Side-chain changes in a nanobody designed against a DUF479 domain-containing protein from Cytophagales

Target sequence: MNFLAHLYLSGSNPQVQLGNFIGDFVRGKDLADRYHPDIVKGIQLHRIIDEFTDSHAIVKQSKERLRPKYRHYAPVIMDIYYDHFLAINWHLYHPDLLPDYAEQCYAMVLSNEAILPEQVKWMMPHMVKGNWLVNYARIEGIEKVLGGMARRSKFDSKMNEAGAELVQYHNEFNREFQSFFPLLKAEADKFLANH

Starting nanobody (VHH) sequence: EVQLQASGGGFVQPGGSLRLSCAASGYTGGIIIMGWFRQAPGKEREFVSAITTRGSPDTYYADSVKGRFTISRDNSKNTVYLQMNSLRAEDTATYYCAPLLTYGGGDSGDDYDYWGQGTQVTVSS

In silico complex, binder last:
């Protein structure tokens, strides 16, 4: 899952949302020494979401469709695709409109600049200007993300071409997402209830 | 910044074995995939193996090394290993590790290039 799903699955606590949002940029150990307990919970939830997603049979079915062409990039591409399907189905999952939710999330992250990893500080102006969370709902927005990842990758990923498979198999990926995401939501809710 | 250190190279006879290590330091949280590449003199860099760093490990191999090389990880040490068995002369190369990092969006994201230092593997006939 990518930024939109991680924010959504954190619930309404801004510190849990922040921890989940930055989770890819936070190193290893002794998190409690560096972060508020609810931020630590969000970082832990980030890791749980990724583990559940990357090992799930439904997600494996989606990845196997991409594996012949994209090989080890298939998991990365699926993370981007699933945020697309969360964005286009947003009205099923959240009462606020996606643009309003995105603006609240941008403001929350920017108000915590002092504790953001340097990579996140650099990223945030671009994310806000490009309105990434809203543009996940558009094929062109997904193509921009995949193109950017392909340009930065040291591997010959072909990810800049993966918009074609998103369009070609849009119905199949959407059905797989809609079957999977409620199971992921339940796993995230279980973690939040117990911690 | 993330820093990668490949090590464990050396000189071996055909049929021998080596174990390479790639240790990551600095900001390692964004690494999704760790990959091994190799480059022989005068040739293009080629893919060898990769492993996912999240969830259950998924492993990938070039056809030329499948069955002989095994990739593994130790996430507690931010380290990836390449066990190379049944080495052949054509495996002689400088071996590099490289990360794939997460991006948050399209044209605007991190522009990092973390090839790290390579380690020489020489298989002498």
């Amino acid at each position: 899952m990518n930024f939109l799903a991680h924010l959504y699955l954190s619930g309404s606590n801004p510190q849990v949302q922040l921890g989940n949002f930055i989770g890819d940029f936070v190193r290893g150990k002794d998190l409690a020494d560096r972060y508020h307990p609810d931020i630590v919970k969000g970082i832990q939830l980030h890791r749980i979401i990724d583990e559940f997603t990357d090992s799930h049979a439904i997600v494996k079915q989606s990845k196997e469709r991409l594996r012949p062409k994209y090989r080890h990039y298939a998991p990365v591409i699926m993370d981007i695709y699933y945020d697309h399907f969360l964005a286009i189905n947003w009205h099923l999952y959240h009462p606020d409109l996606l643009p309003d939710y995105a603006e609240q999330c941008y403001a929350m992250v920017l108000s915590n600049e002092a504790i953001l990893p340097e990579q996140v500080k650099w990223m945030m102006p671009h994310m806000v200007k490009g309105n990434w969370l809203v543009n996940y709902a558009r094929i062109e927005g997904i193509e921009k993300v995949l193109g950017g990842m392909a340009r930065r990758s040291k591997f010959d990923s072909k990810m800049n071409e993966a918009g074609a498979e998103l369009v070609q198999y849009h119905n199949e990926f959407n059905r797989e997402f809609q079957s999977f995401f409620p199971l992921l939501k339940a796993e995230a809710d279980k973690f939040l209830a117990n911690h | 910044e993330v820093q990668l250190q490949a090590s464990g190279g050396g000189f071996v006879q055909p049929g021998g074995s080596l174990r390479l290590s790639c240790a990551a330091s600095g900001y390692t949280g964004g690494i999704i995939i760790m990959g091994w590449f190799r480059q022989a003199p005068g040739k293009e860099r080629e893919f060898v193996s990769a492993i996912t760093t999240r969830g259950s490990p998924d492993t990938y191999y070039a056809d030329s090394v499948k069955g002989r090389f095994t990739i593994s990880r130790d996430n507690s040490k931010n380290t990836v290993y390449l066990q190379m068995n049944s080495l052949r002369a054509e495996d002689t190369a400088t071996y590099y590790c490289a990360p794939l990092l997460t991006y948050g969006g399209g044209d605007s994201g991190d522009d990092y290039d973390y090839w790290g230092q390579g380690t020489q593997v020489t298989v002498s006939s």

The site combines helices and loops. The binder's CDR2 forms salt bridges with target Asp24, Asp50, Lys63 and Arg67, several binder side chains surround target His72, and CDR3 meets the target loop bearing Lys154 and Phe155. All structures and effects on binding described here are computed predictions, not laboratory measurements. Residues are numbered sequentially along each chain, without an antibody numbering scheme. Each mutant is made from and compared with the working design, meaning the best so far.

1. I33Y+S108P changes CDR1 Ile33, which rests on target His72, and CDR3 Ser108, which grazes target His126 and Arg152. If the binder acquires both, the complex is predicted to be less stable, so the starting design is kept. The mutant cannot be placed reliably. Tyrosine may crowd its neighbours or proline may restrict the loop, but the two effects are not separated.

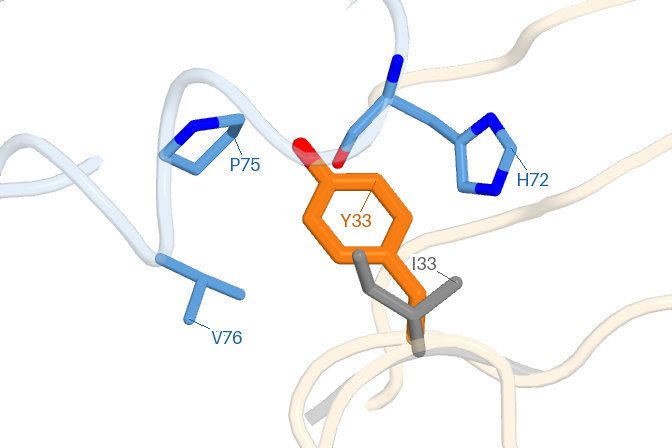
I33Y beside target His72, Pro75 and Val76, with the old side chain gray, the new one orange and target residues blue. In every panel, a dashed line is a polar contact in that particular model; a bond that most other predictions lack is treated as absent in the text.

2. T102V changes CDR3 Thr102, which lies against target Asp24 and hydrogen-bonds to it. Due to this change, the modelled interaction is greatly reinforced, and the mutant becomes the working design. Val102 itself only brushes target Arg152, but the pose shifts. Binder Ile33 gains target Tyr73 and Val76, and binder Thr52 gains target Pro75, while binder Ile32, Arg54 and Leu100 lose some packing. Exchanging a hydroxyl for a methyl may release the loop from Asp24 and allow a better overall fit.

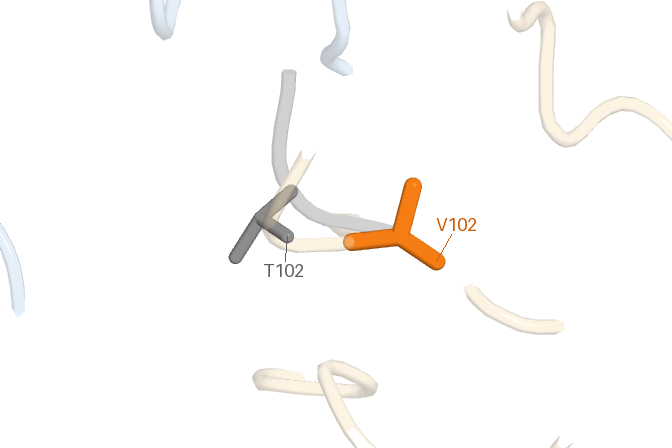
T102V, with no target residue near enough to be drawn.

3. S108R puts a long, positive side chain in place of CDR3 Ser108, which now has no persistent target contact. In the prediction, this mutant looks like a large step backward. No dependable pose emerges, so contacts cannot explain the result, although repulsion from nearby target Arg152 is possible.

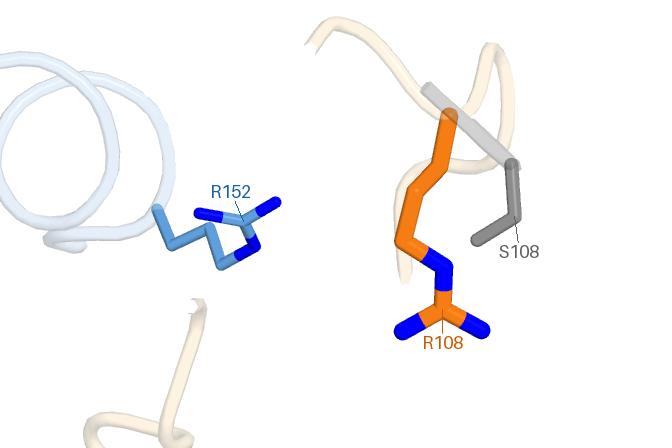
S108R with target Arg152.

4. L100F changes CDR3 Leu100, which sits against target Lys154 and Phe155 and shares a backbone hydrogen bond with Lys154. With phenylalanine, the binder is predicted to bind much less tightly. Its placement is uncertain, but a rigid ring may be too bulky where the two backbones approach so closely.

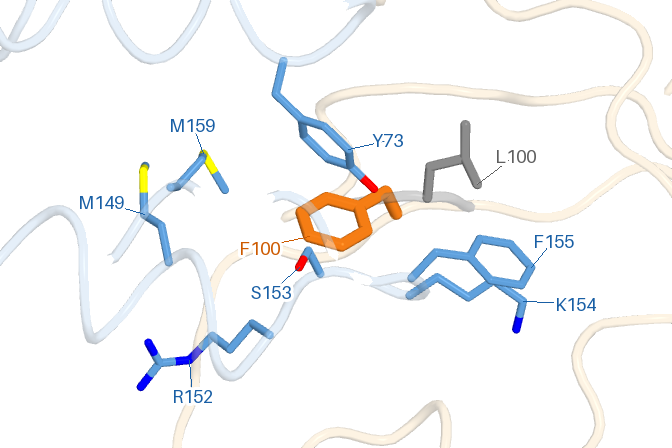
L100F among target Tyr73, Lys154, Phe155 and Met159.

5. Y27N changes CDR1 Tyr27, which leans on target Gln119. Against the working design, it is predicted to leave a far poorer binder. Asn27 still touches Gln119 and adds a hydrogen bond involving the backbone, yet the pose shifts. Despite some new packing elsewhere, binder Ile33 and Ala50 leave target His72, and binder Thr52 leaves target Pro75. The aromatic ring may help set the orientation of the whole binder.

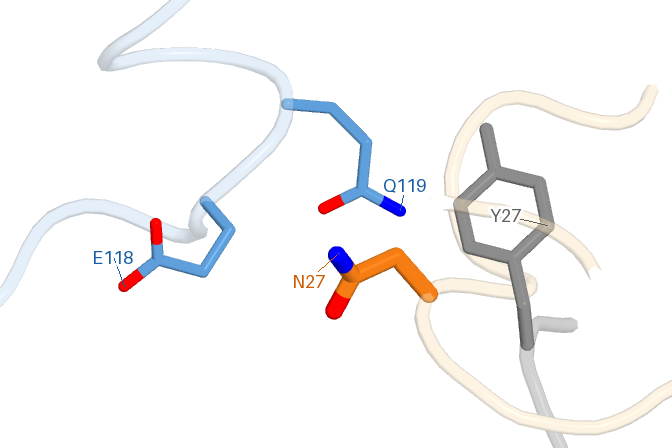
Y27N beside target Glu118 and Gln119.

6. L100W+L101Y enlarges two CDR3 leucines: Leu100, against target Lys154 and Phe155, and Leu101, nestled among target Tyr73, Val76, Ser153 and Met159. Assuming the binder acquires both rings, the complex is expected to be far less stable. No reliable pose is found. Crowding is a plausible cause and agrees with L100F, though neither change is isolated here.

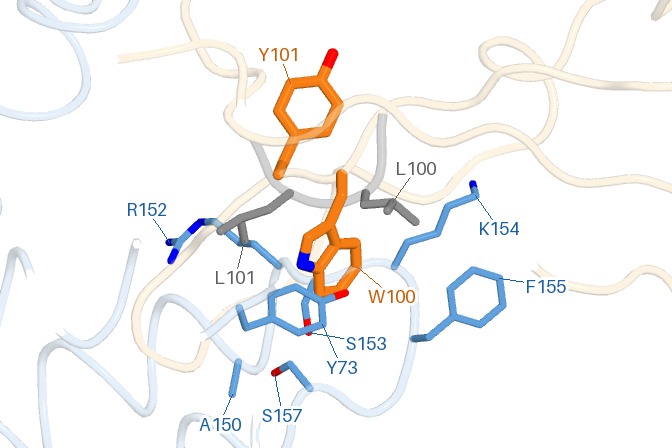
L100W+L101Y with target Tyr73, Arg152, Ser153, Lys154 and Phe155.

7. V102A+Y103W+G104E alters consecutive CDR3 residues. Val102 skims target Arg152, Tyr103 contacts target Phe3, Phe25 and Met149, and the Gly104 backbone hydrogen-bonds to Arg152. Due to these changes, the computed interaction is severely undermined. The new contacts are uncertain; a larger ring next to the loss of a flexible glycine may keep the loop from settling.

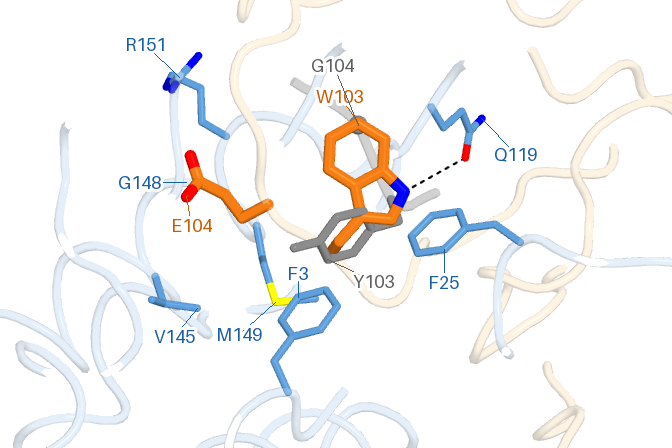
Y103W+G104E near target Phe3, Phe25, Gln119 and Met149.

8. G29S+L100I+G105Y changes CDR1 Gly29, which grazes target Phe25 and Gln119; CDR3 Leu100, against target Lys154 and Phe155; and CDR3 Gly105, whose backbone bonds to target Arg152. As modelled, this mutant looks like an improvement, and all three changes are carried forward. Ser29 rests on Phe25, Ile100 keeps the backbone bond to Lys154 while meeting target His72 and Tyr73, and Tyr105 lightly touches target Trp122 and Arg152. Isoleucine's branching may suit this space better than a ring does, but the gain belongs to the set.

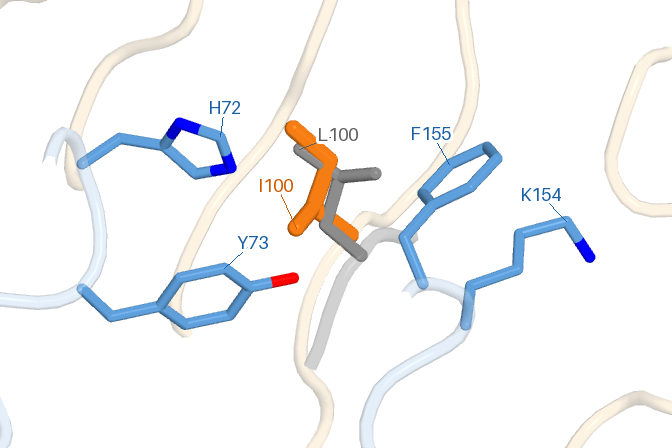
L100I among target His72, Tyr73, Lys154 and Phe155.

9. I32L+L101D+Y103E changes CDR1 Ile32, in faint contact with target Val76 and Met149; CDR3 Leu101, in its pocket by target Val76 and Met159; and CDR3 Tyr103, against target Phe25. With these changes, the modelled binder appears to bind far less tightly. It has no trustworthy pose. Carboxylates are costly to remove from water, so they probably suit these largely nonpolar surfaces poorly.

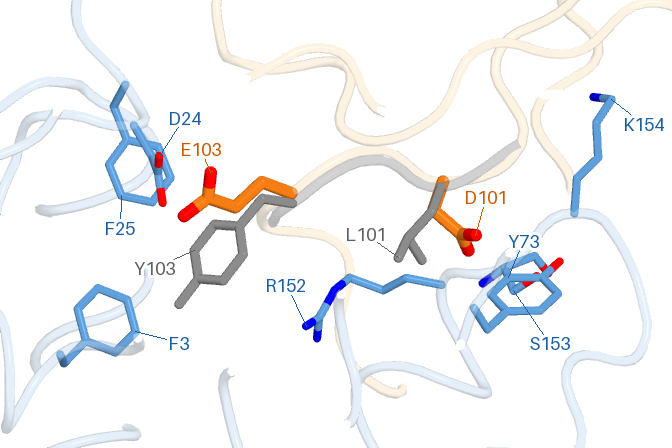
L101D+Y103E with target Asp24, Phe25, Tyr73 and Arg152.

10. L101I+D107S changes binder Leu101, which contacts target Tyr73, Val76, Ser153 and Met159, and CDR3 Asp107, which has no steady partner. Relative to the working design, the pair is predicted to give a much poorer binder. No convincing placement results. The pocket may need leucine's particular shape, since isoleucine branches closer to the backbone, but an effect of losing Asp107 cannot be excluded.

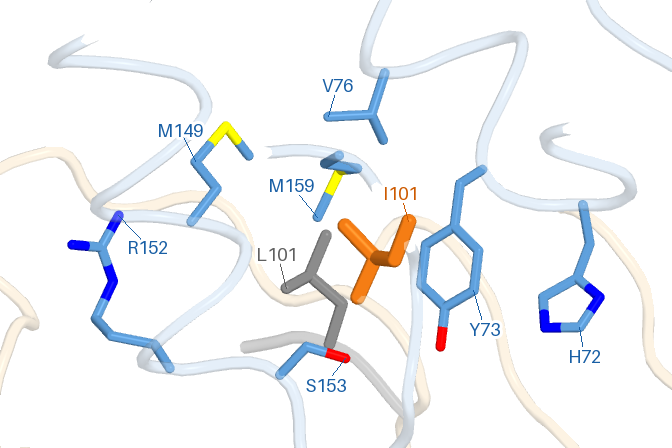
L101I among target Tyr73, Val76, Ser153 and Met159.

11. Y103P+Y112L replaces two CDR3 tyrosines: Tyr103, against target Phe25, and Tyr112, without a lasting target contact. Once the binder acquires both changes, the complex is predicted to be more stable, making this the working design. Pro103 contacts target Asp24 and Phe25 and forms a backbone hydrogen bond to target Arg152, while binder Gly104 loses its own. Leu112 lies along target Arg152, Ser153 and Lys154, with a backbone hydrogen bond to Lys154. Binder Ala98 and Ile100 also gain contacts along this stretch. Proline may preshape CDR3 while leucine extends the interface, though their shares are unknown.

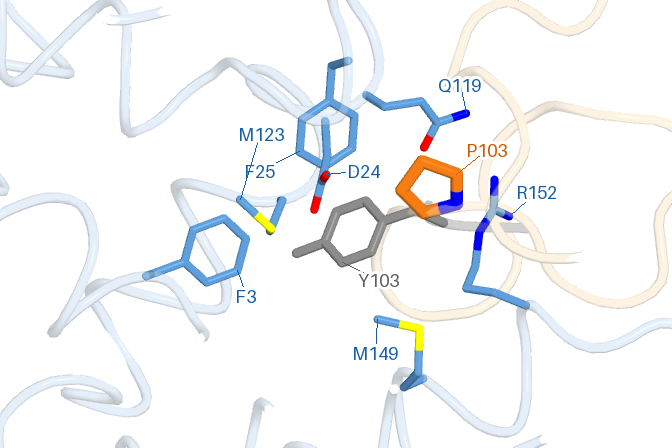
Y103P near target Phe3, Asp24, Phe25 and Arg152.

12. T28S+S56D+G104S changes CDR1 Thr28, which brushes target Phe25 and Arg27; CDR2 Ser56, against target Asp54 and Ser55; and CDR3 Gly104, loosely touching target Phe25, Gln119, Met149 and Arg152. Owing to these changes, the predicted interaction is strongly undermined. The pose is unresolved. Asp56 would face acidic target Glu51 and Asp54, which suggests repulsion, although the other changes may contribute.

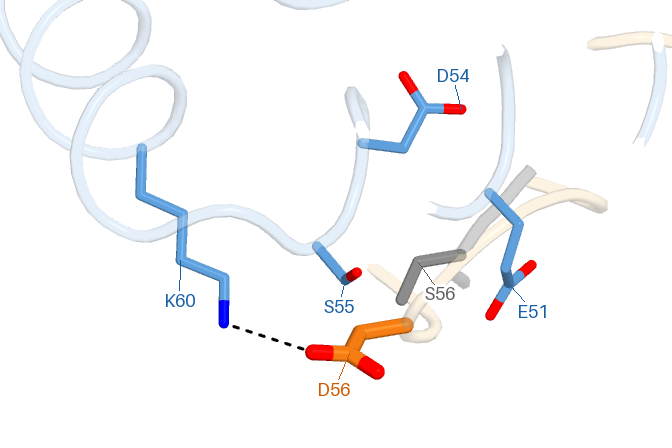
S56D beside target Glu51, Asp54, Ser55 and Lys60.

13. L112R changes the CDR3 leucine lying along target Arg152, Ser153 and Lys154. By computation, this mutant looks like a major setback. It cannot be positioned with confidence. Leucine can rest on the hydrocarbon stems of these basic residues, whereas arginine probably brings its charge too close to theirs.

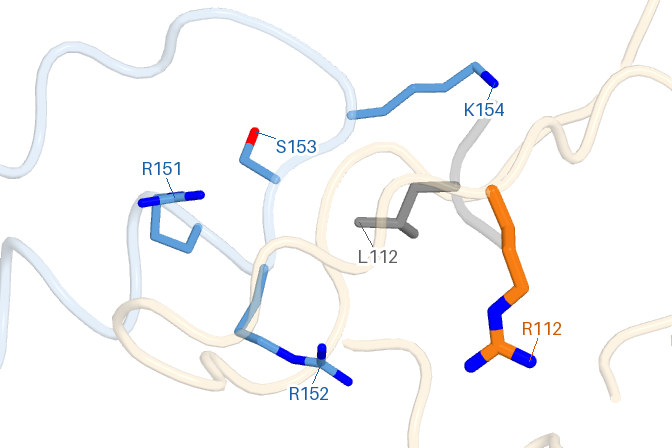
L112R alongside target Arg151, Arg152, Ser153 and Lys154.

14. L101F changes binder Leu101, now enclosed by target Tyr73, Val76, Met149, Arg152, Ser153 and Met159. With phenylalanine, the binder is expected to bind far less tightly. The ring stays in the pocket but loses Tyr73 and Ser153. CDR2 also gives up some packing, and new salt bridges from binder Arg54 to target Asp50 and Asp54 do not compensate. Together with the earlier mutants at position 101, this suggests that shape matters as well as hydrophobicity.

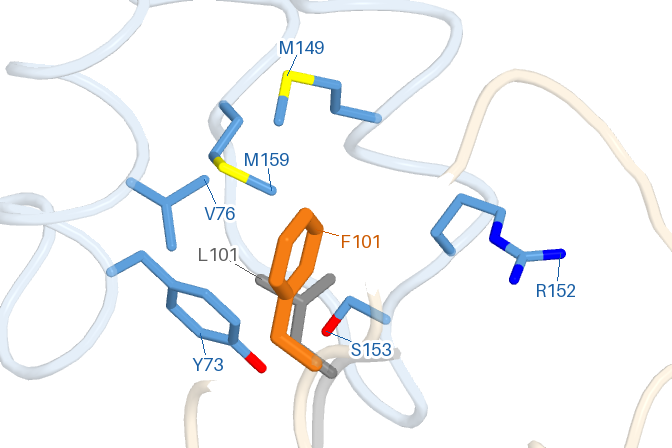
L101F among target Tyr73, Val76, Met149, Arg152, Ser153 and Met159.

15. D58S+D107P+S108Y changes CDR2 Asp58, salt-bridged to target Lys63 and Arg67; CDR3 Asp107, now paired with target Arg151; and CDR3 Ser108, which hydrogen-bonds to target Gln119 and touches target Trp122. Should the binder acquire all three, the modelled complex is much less stable. No reliable pose remains. Removing both acids from their basic partners is a likely cause, although proline or tyrosine could also distort CDR3.

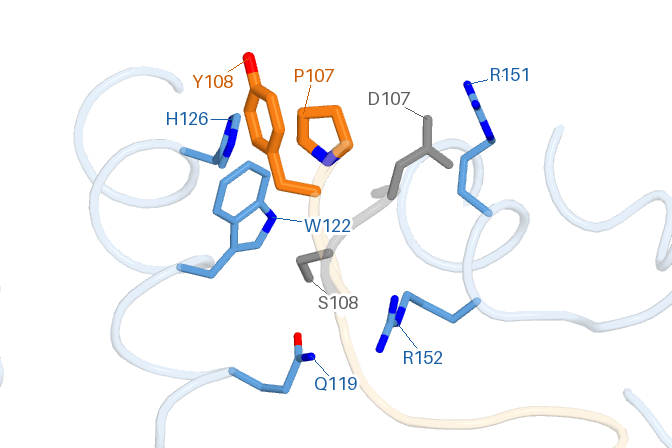
D107P+S108Y with target Gln119, Trp122, His126, Arg151 and Arg152.

16. Y27H+D107S+L112I changes binder Tyr27, which has a backbone hydrogen bond to target Arg27; binder Asp107, paired with target Arg151; and binder Leu112, along target Arg152 to Lys154. Due to this combination, the computed interaction is greatly weakened. His27 has no steady contact, Ser107 trades the salt bridge for a backbone hydrogen bond to Arg152, and Ile112 no longer reaches Arg152. Binder Pro103 also leaves target Phe25, and binder Arg54 approaches the like charge of target Arg27. Several of these effects probably add up.

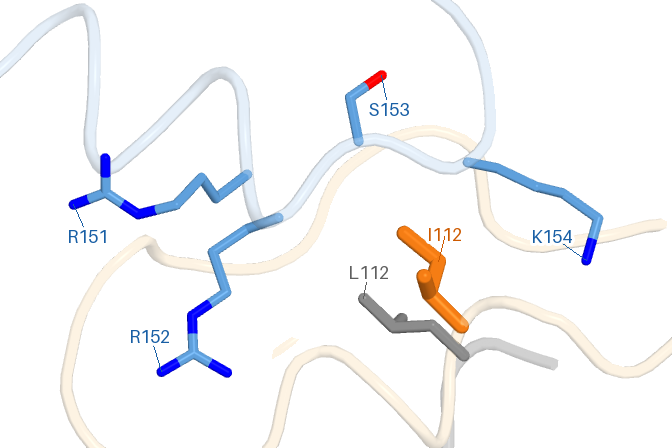
L112I alongside target Arg151, Arg152, Ser153 and Lys154.

17. S56G removes the side chain of CDR2 Ser56, which touches target Asp54 and Ser55. In the prediction, this mutant looks like a step forward, and it becomes the working design. Gly56 makes a backbone hydrogen bond to Asp54, although binder Leu101 loses contact with target Tyr73 and Met149. Glycine's small size and flexibility may let the CDR2 backbone approach the target helix more favorably.

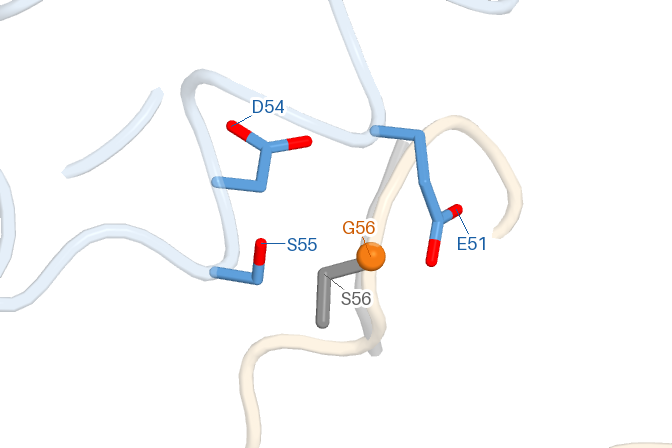
S56G beside target Glu51, Asp54 and Ser55.

18. I33F changes CDR1 Ile33, which sits against target His72 and Tyr73. With this change, the binder is predicted to hold the target far less tightly. Its contacts cannot be assigned reliably. As with the mutant containing I33Y, an aromatic ring may be too large for this closely packed spot.

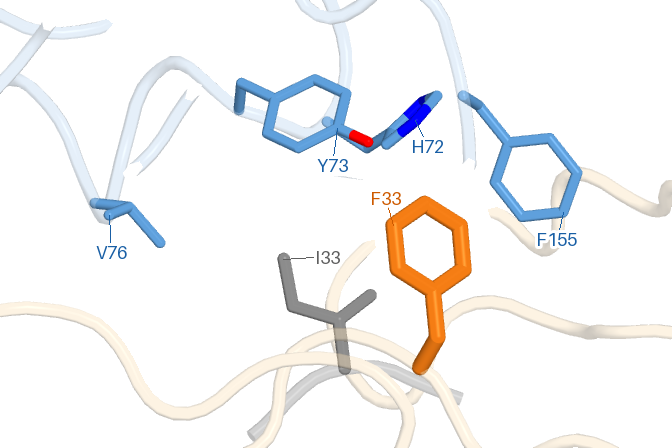
I33F among target His72, Tyr73, Val76 and Phe155.

The best design overall is mutant 17, which carries G29S+S56G+L100I+T102V+Y103P+G105Y+Y112L. Its interface is modelled with confidence, and it is predicted to bind far better than the starting design.

Final sequence: EVQLQASGGGFVQPGGSLRLSCAASGYTSGIIIMGWFRQAPGKEREFVSAITTRGGPDTYYADSVKGRFTISRDNSKNTVYLQMNSLRAEDTATYYCAPILVPGYGDSGDDLDYWGQGTQVTVSS

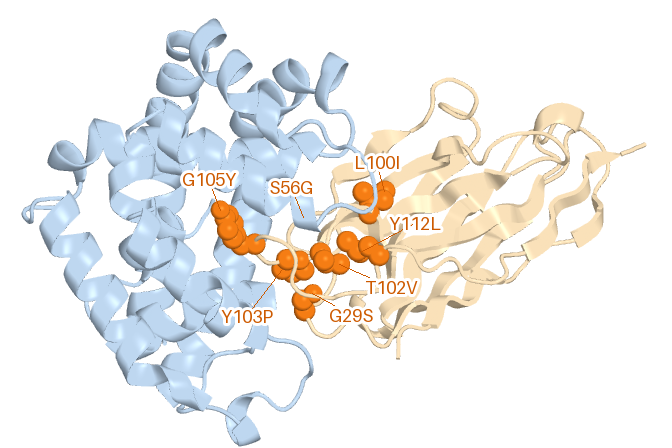
The whole final complex, with the target pale blue, the binder pale orange and side chains that differ from the start as orange spheres.

The predictions favor a binder with a closely fitted aliphatic core. Binder Ile33 and Ile100 meet target His72 and Tyr73, binder Leu101 fills the pocket by target Val76 and Met159, and binder Leu112 follows target Arg152 to Lys154, a stretch that CDR3 also holds through backbone hydrogen bonds. Framework aromatics, never varied here, flank this core: binder Phe47 and Tyr60 at target His72, and binder Phe37 and Trp115 at target Phe155.

Single changes support valine over threonine at binder position 102, glycine over serine at 56, and tyrosine over asparagine at 27. Binder Ser29, Ile100, Pro103, Tyr105 and Leu112 arrive only in combinations; in the final model, Tyr105 rests on target His126, Trp132 and Gly148. Acids at binder positions 58 and 107 appear worth keeping opposite target Lys63, Arg67 and Arg151, though neither is tested alone. The predictions disfavor aromatic rings at binder positions 33, 100 and 101 and arginine at 108 or 112, and, on the weaker evidence of combined changes, acids at 56, 101 and 103 or replacement of Gly104.